# Interface swaps in an antibody Fv against glyoxalase/bleomycin resistance protein/dioxygenase

The target was glyoxalase/bleomycin resistance protein/dioxygenase.

Target sequence (residues unprefixed): MTANTTTATETEAALNIDGEHIFHLAIPTDDIDAAEAFYIDGMGAKKARRKDDRLTMDFYGDQIVCHKASPEDIDEDVTMYPRHFGMTFTDEADFEALVERAETHDLPFFEEPMRRFEGEHDEHRTFFLRDPSNNLLEFKWYENNENMY

Starting Fv (heavy chain H: and light chain L:, each numbered sequentially): VH: DVQLQESGPSLVKPSQTLSLTCSVTGDTDGVQTLSWIRKFPGNRLEYMGFVDFEGEAEYNPSLKSRISITRDTSKNQYYLDLNSVTTEDTATYYCANQIAEYWGQGTLVTVSA VL: DIVLTQSPATLSVTPGNSVSLSCRASQSVSRYFHWYQQKSHESPRLLIKYISKLESGIPSRFSGSGSGTDFTLSINSVETEDFGMYFCQQSYSLPWTFGGGTKLEIK

The two are predicted to dock like this:
């Protein structure tokens, strides 16, 4: 049982993870009830469990945990840099479904849907939502899925 | 509340560069992508282009060879440069946010010898 | 470019009556369709975004409907302050385009 050996003088292959895995992210919230309303009722993510100090959700197949934080730990002056998170959809219909849901549930857009780099290799559509604790979420769909990487 | 205001010359000679500034005041976080739109005599509106939240610009292809839209986030100012103007560029020029909830008051620019 | 064709070009109406303004796109713009009003000597004002979402502060007598390529702005019981130009706009594909406008005027 020797580890995979690469030659020291050649490019080493990236680590290949063969098993199933999901992404995990923890984000702060200063109001768990508002977070549940935004993510579960508004965005249609699936509630996994809730405790006094956290809400765990199935976020379109990945795990997001909202951790209760003090109000002073929540940024009041938000910009999309350096931090935002979200989802790149591979199906345009899923992207459009979330846009429609955001409109019908009055979810606050930080940036309205727009097309970027139209006609170019990395052409994609994007929008941003702002959650109740000023976390910024970006959702994308690439015109050509092969170009998302 | 967000306020947008255009400033620049009201008269430009043919072949010169038209340069306008849009100043954003109030809740400046409400403007991440800024657009330039112009209204010609006869009530035709034309979307000129925008500079987005990453500073990348997208232009109307009909203007792409002579337009530049840029920003200075430290001043909350956005700039339009339109090169090689002709009398056909006479219009009222507006800055606006994306899906133009907020509009500047507009500035009439006349291109005349 | 996606061409937006507004009809009629001019619509004369007596205050109190209802009207509908039409906008047709040369190809589908999905839900990325918006309506603006512009009165004399004023900047354009967003009325409705995403086909039917009424903007804050816009009277409920305004409504939008349609899908894909055919869109309608309706004004129930027109008031004197409603006279002016109305423009449709698509934000589906660059360049974003406006319709040619419909002038709403007193009959």
């Amino acid at each position: 049982m020797t580890a995979n050996t690469t030659t020291a003088t050649e490019t080493e292959a990236a680590l290949n993870i063969d098993g199933e895995h999901i992404f995990h992210l923890a984000i702060p919230t200063d109001d768990i009830d508002a977070a549940e309303a935004f993510y579960i009722d508004g965005m249609g993510a699936k509630k996994a469990r809730r405790k006094d100090d956290r809400l765990t959700m199935d976020f379109y197949g990945d795990q997001i945990v909202c951790h209760k934080a003090s109000p002073e730990d929540i940024d009041e002056d938000v910009t999309m840099y350096p931090r935002h998170f979200g989802m790149t959809f591979t199906d345009e219909a899923d992207f459009e479904a979330l846009v429609e849901r955001a409109e019908t549930h009055d979810l606050p857009f930080f940036e309205e849907p727009m097309r970027r780099f139209e006609g170019e290799h990395d052409e994609h559509r994007t929008f941003f939502l702002r959650d109740p604790s000023n976390n910024l979420l970006e959702f994308k769909w690439y015109e050509n899925n092969e170009n998302m990487y | 509340d967000v306020q947008l205001q255009e400033s620049g010359p009201s008269l430009v000679k043919p072949s010169q560069t038209l340069s306008l500034t849009c100043s954003v005041t109030g809740d400046t976080d409400g403007v991440q992508t800024l657009s330039w739109i112009r209204k010609f005599p006869g009530n035709r509106l034309e979307y000129m282009g925008f500079v987005d939240f990453e500073g990348e610009a997208e232009y109307n292809p009909s203007l792409k060879s002579r337009i530049s839209i840029t920003r200075d986030t430290s001043k909350n100012q956005y700039y339009l440069d339109l090169n090689s103007v002709t009398t056909e560029d006479t219009a009222t020029y507006y800055c606006a946010n994306q899906i133009a909830e907020y509009w500047g008051q507009g500035t009439l620019v006349t291109v005349s010898a | 470019d996606i061409v937006l064709t507004q009809s009629p070009a001019t619509l004369s109406v007596t205050p109190g009556n209802s009207v509908s303004l039409s906008c047709r796109a040369s190809q589908s713009v999905s839900r990325y369709f918006h309506w603006y009003q512009q009165k004399s000597h004023e900047s354009p004002r967003l009325l409705i975004k995403y086909i039917s979402k009424l903007e804050s502060g816009i009277p409920s007598r305004f409504s939008g409907s349609g899908s894909g390529t055919d869109f309608t702005l309706s004004i129930n019981s027109v008031e004197t302050e409603d006279f002016g130009m109305y423009f449709c706009q698509q934000s589906y594909s660059l360049p974003w385009t406006f319709g040619g406008g419909t002038k709403l005027e007193i009959k």

Nothing was measured experimentally; all structures and binding effects were computational predictions.

## The light-chain loops and the target helix

Given H:E54→D + L:S30→G + L:Y32→R, the variant was expected to fall far short of the starting design in binding. L:Y32 had hydrogen-bonded to E96 and R125 and rested against P113, H:E54 had engaged Y81 and R116, and L:S30 had only grazed E96. The variant could not be placed reliably on the target, so no new contacts explained the loss. The starting design remained the incumbent.

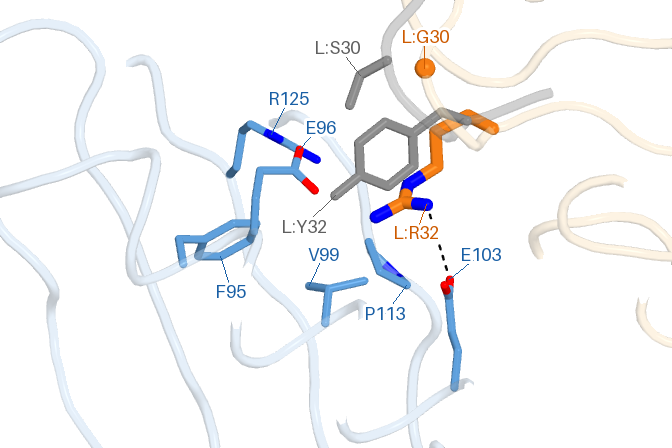
L:Y32→R and L:S30→G near E96, P113 and R125, with old side chains gray, new ones orange and target residues blue. Dashes in these pictures mark polar contacts in a single prediction; the text counts only contacts that most of the models share.

For L:R31→M + L:L94→N, predicted binding was higher. L:R31 had leaned on E100, whereas methionine lay against E96 and V99, suggesting that a flexible nonpolar chain suited this patch of helix. L:N94 kept the hydrogen bond from its backbone to E118. Nearby, L:S30 gained a hydrogen bond to E96 and L:K49 a salt bridge to E103. Both swaps were carried forward.

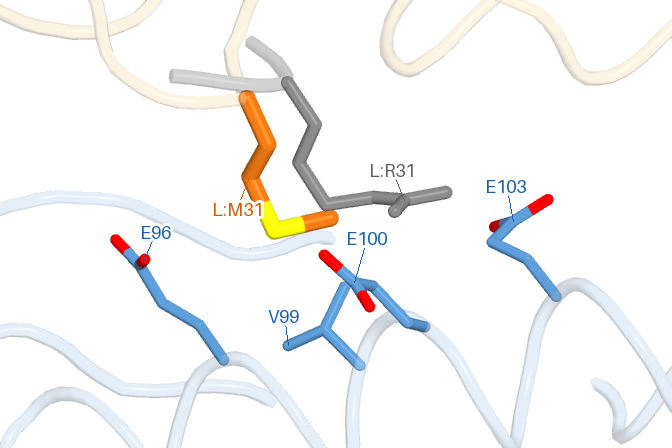
L:R31→M beside target E96, V99, E100 and E103.

## The heavy-chain loops and the surface around E111

H:D29→I + H:Q98→N + L:K53→H amounted to a predicted upgrade to binding. H:I29 exchanged a salt bridge with R130 for nonpolar contact with F110. The shorter amide of H:N98 gained a hydrogen bond to E111 and kept one to the E112 backbone. L:H53 gave up a salt bridge with D106 but hydrogen-bonded to E100. No swap could be credited alone, and all three entered the incumbent.

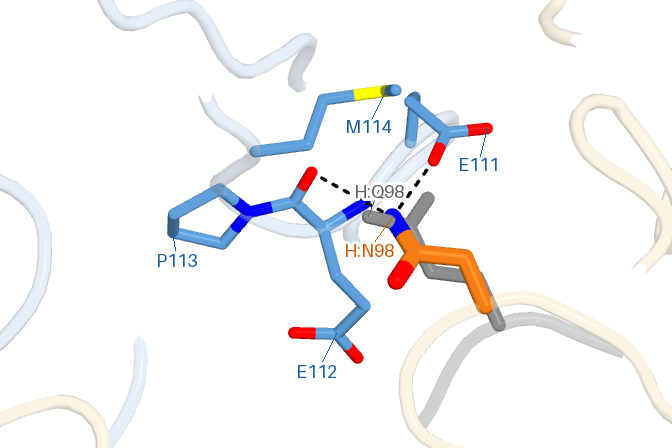
H:Q98→N beside target E111, E112, P113 and M114.

Given H:T33→I + H:F53→I + L:S30→N, binding was expected to fall far below the incumbent's. H:F53 had nestled among M80, E111, M114, R116, T126 and F128, of which isoleucine reached only M80. H:I33 touched M114 but lost the hydrogen bonds to E111. Since L:N30 preserved the bond to E96, the heavy-chain swaps were the likelier cause.

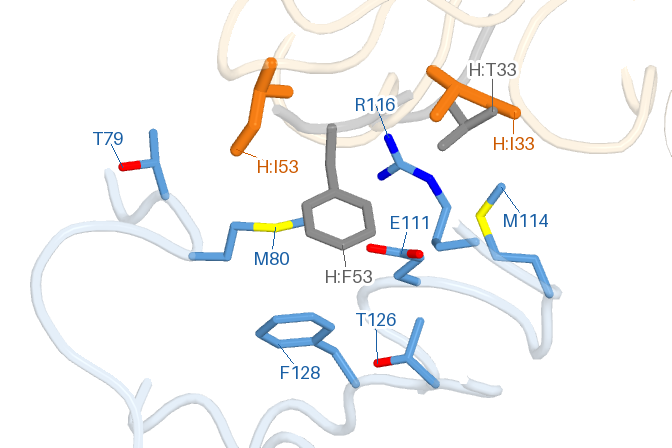
H:F53→I and H:T33→I among target M80, E111, M114 and F128.

For H:N98→F + H:I99→L + L:S91→Y, computed binding was lower than the incumbent's. H:F98 spread across E111 through M114 but could not replace asparagine's hydrogen bonds. H:L99 still met E112, and L:Y91 remained at the margin. Added nonpolar contact apparently did not repay the lost polar pairing.

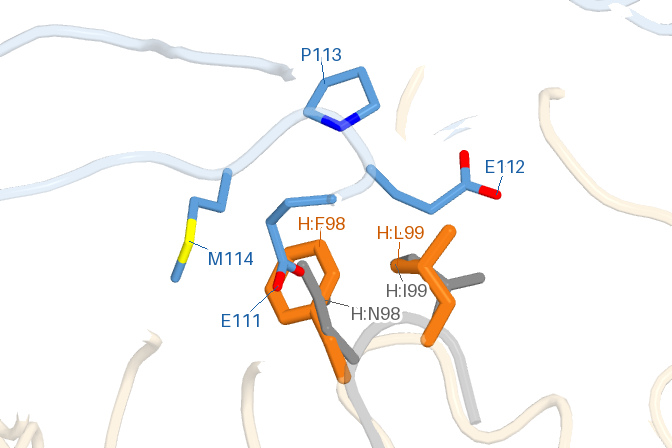
H:N98→F and H:I99→L along target E111 through M114.

## CDR-L2 and the edge near F117

H:E56→R + H:I99→T + L:K49→R was modelled as roughly neutral for binding, and the incumbent stood. H:R56 stayed against F117 and added a salt bridge to E120, perhaps too exposed to water to matter. H:T99 retained contact with E112, while the framework residue L:R49 reproduced lysine's salt bridges to E103 and E112.

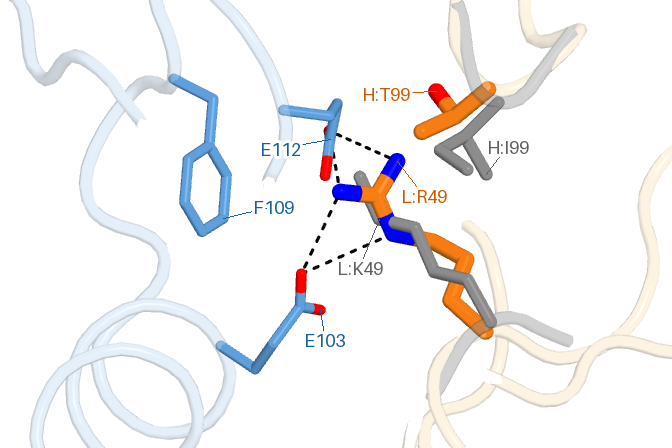
L:K49→R and H:I99→T near target E103, F109 and E112.

Given H:E56→W + L:Y50→F + L:S93→L, the variant was expected to about equal the incumbent in binding and was not kept. Removing the hydroxyls of L:Y50 and L:S93 cost hydrogen bonds to E112 and E118, respectively, although L:F50 still lay against E103 and P113. Contact of H:W56 with E120 as well as F117, and a new bond from L:N94 to E118, may have compensated.

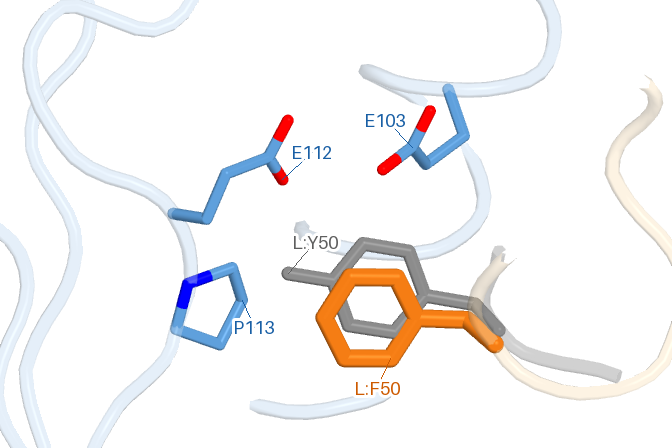
L:Y50→F beside target E103, E112 and P113.

## CDR-L1 and the helix face around E96

For H:Q32→M + L:S30→M + L:M31→Y, predicted binding was lower than the incumbent's. H:M32 lost glutamine's contact with F110, and L:M30 touched E96 without serine's hydrogen bond. L:Y31 formed its own bonds to E96 and stayed against V99, but L:H53 disengaged from E100. The scattered losses seemed to outweigh tyrosine's new bonds.

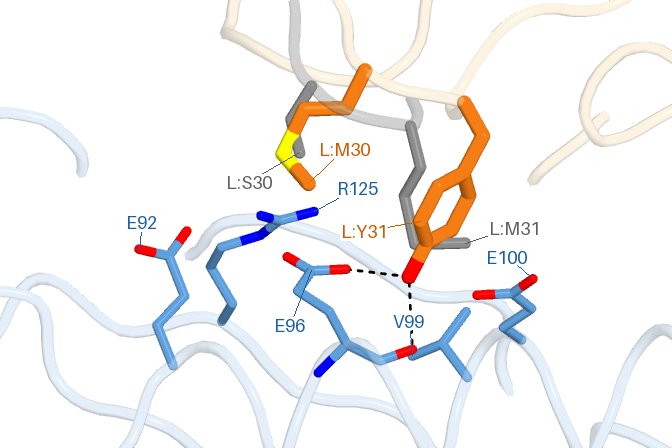
L:M31→Y and L:S30→M near target E92, E96, V99 and E100.

L:Y32→K + L:Y92→K represented a large predicted downgrade from the incumbent's binding. L:Y32 had hydrogen-bonded to E96 and lain against R125, and the L:Y92 backbone had bonded to R115 and R125. No dependable bound structure emerged. Lost ring surface and positive charge introduced beside the target's arginines were plausible causes, but remained conjecture.

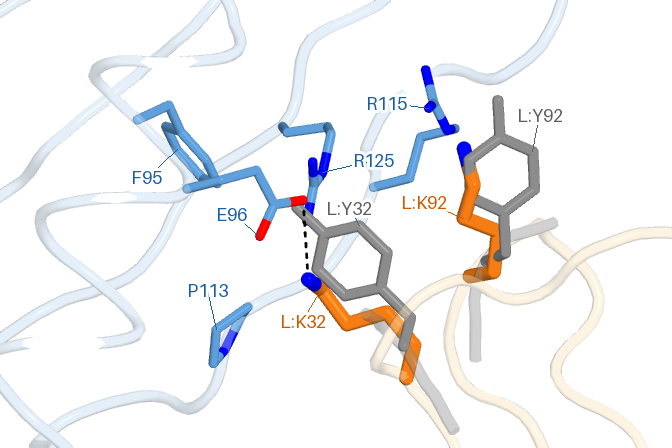
L:Y32→K and L:Y92→K near target E96, R115 and R125.

Given H:I29→G + L:M31→F + L:H53→R, the variant was expected to fall short of the incumbent in binding. Glycine nearly abolished the contact H:I29 had made with F110, and L:R53 touched E103 but lacked histidine's bond to E100. L:F31 retained E96 and V99 and also reached E100, so the visible losses lay with the other two swaps.

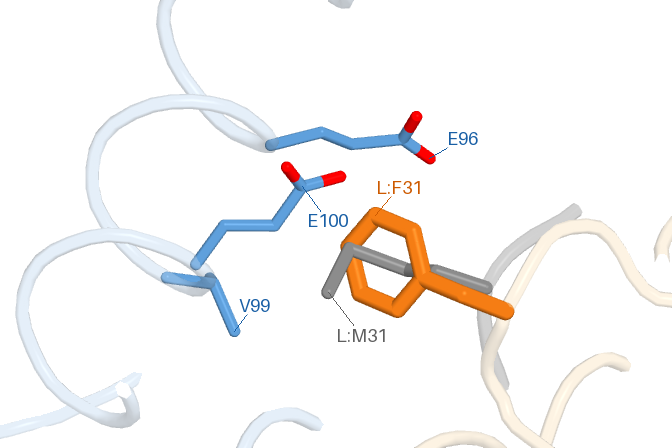
L:M31→F beside target E96, V99 and E100.

For L:M31→R + L:H53→K + L:N94→L, all returns to starting residues, modelled binding was far lower than the incumbent's. L:R31 formed salt bridges to E96 and E100 but left V99, and L:K53 abandoned E100 and E103 for D106. L:L94 kept its backbone bond to E118, while L:S30 lost its bond to E96. The new charge pairs apparently could not replace a close fit along the helix.

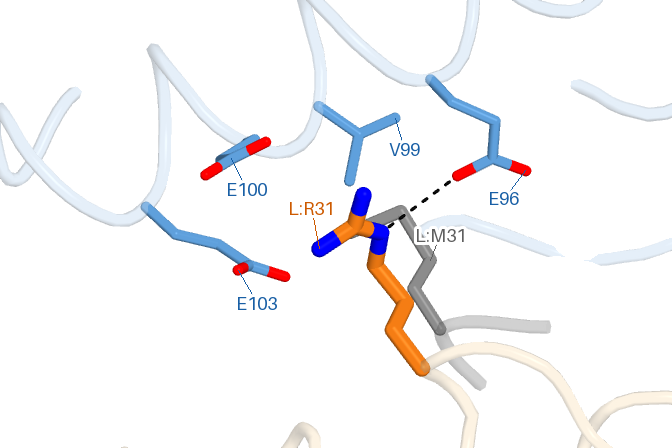
L:M31→R with target E96, V99, E100 and E103.

H:N98→Q + L:M31→R + L:H53→K was a predicted downgrade to binding, leaving the incumbent in place. H:Q98 lost the hydrogen bond to E111. L:R31 paired with E100 and E103 instead of covering E96 and V99, and L:K53 again turned to D106. This strengthened the case against the two basic residues together, without separating their effects.

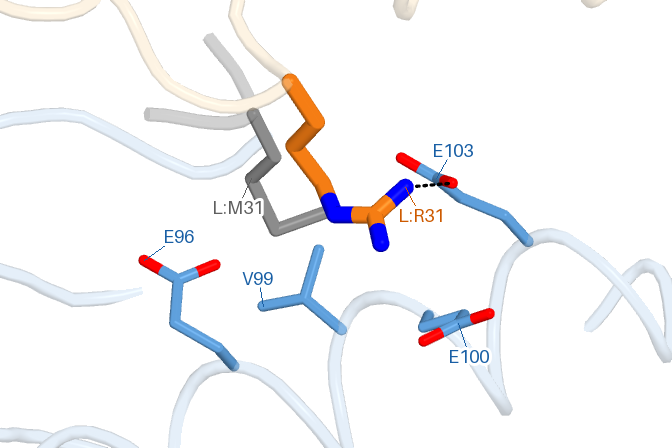
L:M31→R along the target helix from E96 to E103.

## CDR-H2 and the surface around M114

Given H:T33→S + H:F50→R + H:E54→I, the variant was expected to roughly match the incumbent in binding and was not adopted. H:S33 preserved a hydrogen bond to E111. H:R50 maintained contact with M114 and added a bond to the R115 backbone, while H:I54 traded the R116 salt bridge for contact with Y81. Either these positions were tolerant or their gains and losses cancelled.

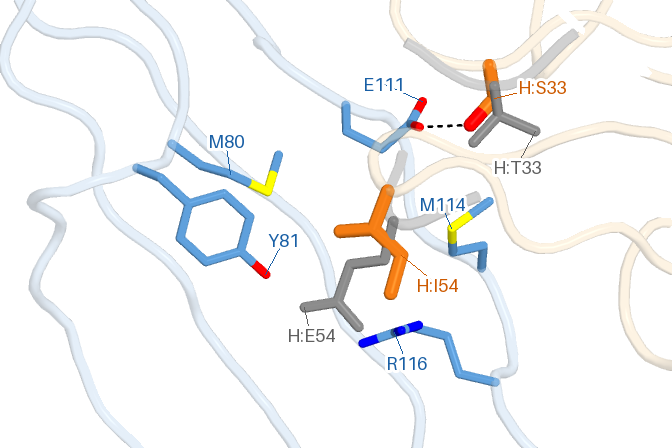
H:E54→I and H:T33→S near target Y81, E111 and R116.

For H:F53→N + L:Y32→S + L:K49→I, computed binding was far lower than the incumbent's. H:N53 only skimmed T79, M80 and Y81, vacating the site the ring had filled. L:S32 bonded to R125 but lost E96, and the uncharged L:I49 forfeited the salt bridges to E103 and E112. Any of these losses could have contributed.

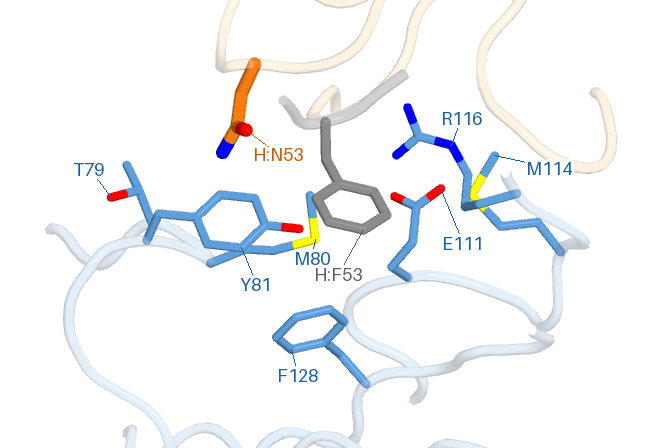
H:F53→N among target M80, Y81, M114 and F128.

## The target's acidic patch and adjoining strands

L:S30→R + L:Y50→R + L:W96→Y amounted to a predicted upgrade to binding. L:R30 replaced a hydrogen bond to E96 with salt bridges to E92 and E96. L:R50 kept tyrosine's contact with P113, reached V99 and formed salt bridges to E103 and E112. L:Y96 only brushed R115, where tryptophan had made no stable contact. The arginines probably helped by matching the acidic surface while staying closely packed. All three swaps joined the incumbent.

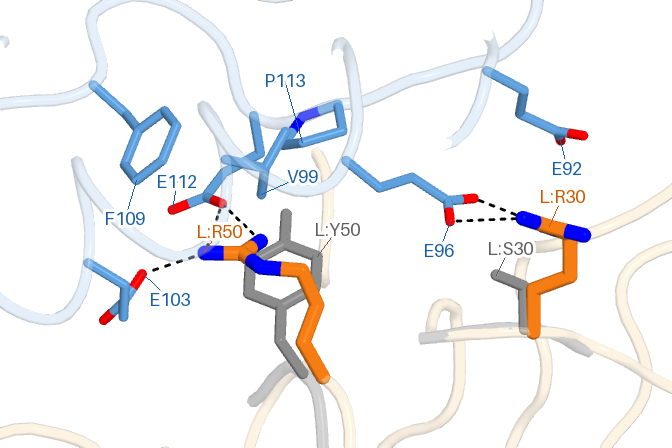
L:Y50→R and L:S30→R near target E92, E96, E103 and E112.

Given H:F50→A + H:F53→L + L:Y92→H, the variant was expected to bind less well than the new incumbent. H:A50 no longer reached M114. H:L53 touched M80, F110 and F128 but missed E111, M114, R116 and T126. L:H92 preserved the backbone bonds to R115 and R125, pointing to reduced heavy-chain packing as the likely cost.

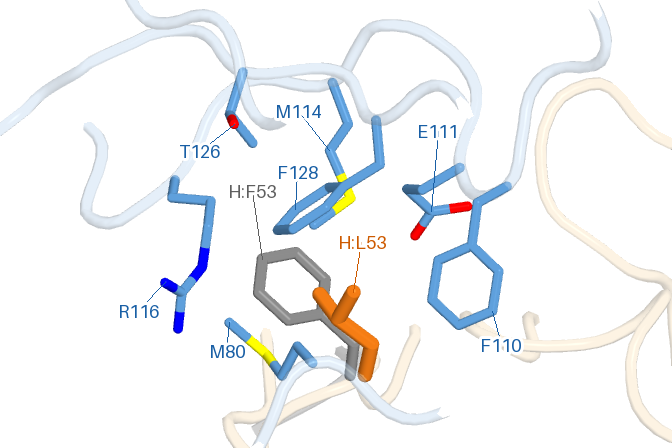
H:F53→L among target M80, F110, M114 and F128.

For H:F50→Y + H:N98→I + L:R50→S, predicted binding was far lower, and the incumbent was retained. H:Y50 kept M114 and added a bond to the R115 backbone. However, H:I98 touched E112 without asparagine's hydrogen bonds, and L:S50 offered only a hydrogen bond to E103 in place of arginine's salt bridges and packing. The loss of polar partners around E111 and E112 probably dominated.

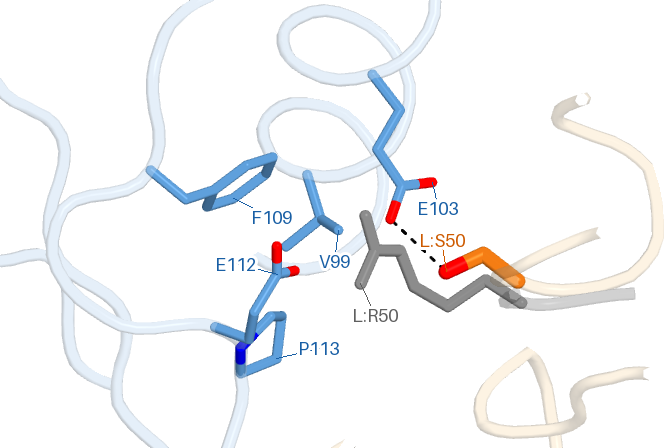
L:R50→S beside target V99, E103, E112 and P113.

## The complete interface

The best design carried H:D29→I + H:Q98→N + L:S30→R + L:R31→M + L:Y50→R + L:K53→H + L:L94→N + L:W96→Y. It was predicted to bind far better than the starting Fv, and its interface was modelled with confidence.

Final Fv: VH: DVQLQESGPSLVKPSQTLSLTCSVTGDTIGVQTLSWIRKFPGNRLEYMGFVDFEGEAEYNPSLKSRISITRDTSKNQYYLDLNSVTTEDTATYYCANNIAEYWGQGTLVTVSA VL: DIVLTQSPATLSVTPGNSVSLSCRASQSVRMYFHWYQQKSHESPRLLIKRISHLESGIPSRFSGSGSGTDFTLSINSVETEDFGMYFCQQSYSNPYTFGGGTKLEIK

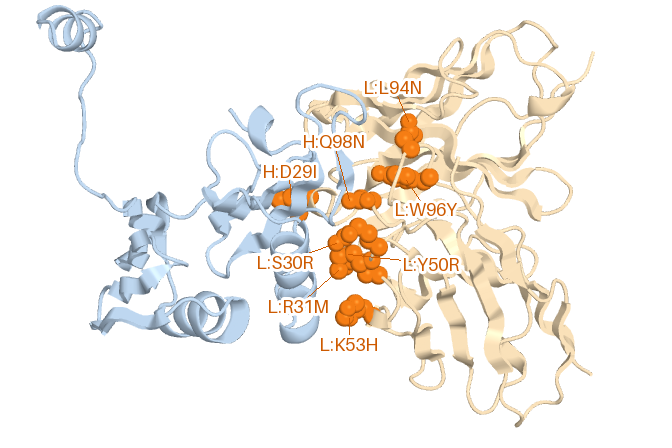
The final complex, with the target pale blue, the binder pale orange and side chains that differ from the start as orange spheres.

Because swaps were always combined, preferences at single positions were inferences. The predictions favored two aromatic anchors: H:F53 in the site lined by M80, M114 and F128, and L:Y32 between E96 and R125. Every variant that replaced either had weaker predicted binding. Near E111 and the E112 backbone, they favored small hydrogen-bonding side chains, namely H:N98 and a threonine or serine at H:33.

Positive charge was favored selectively: arginine at L:30 facing E92 and E96, and arginine at L:50 with lysine or arginine at L:49 facing E103 and E112. Elsewhere along that helix, the predictions preferred methionine at L:31 against V99 and histidine at L:53 bonded to E100. H:I29 and L:N94 accompanied gains, while H:56, H:99 and L:93 appeared more permissive.

The predictions argued against shrinking the aromatic anchors, making H:98 nonpolar, or placing arginine or lysine at L:31, L:32 or L:53 merely because acidic residues lay nearby. They favored new salt bridges where the surrounding close fit was preserved.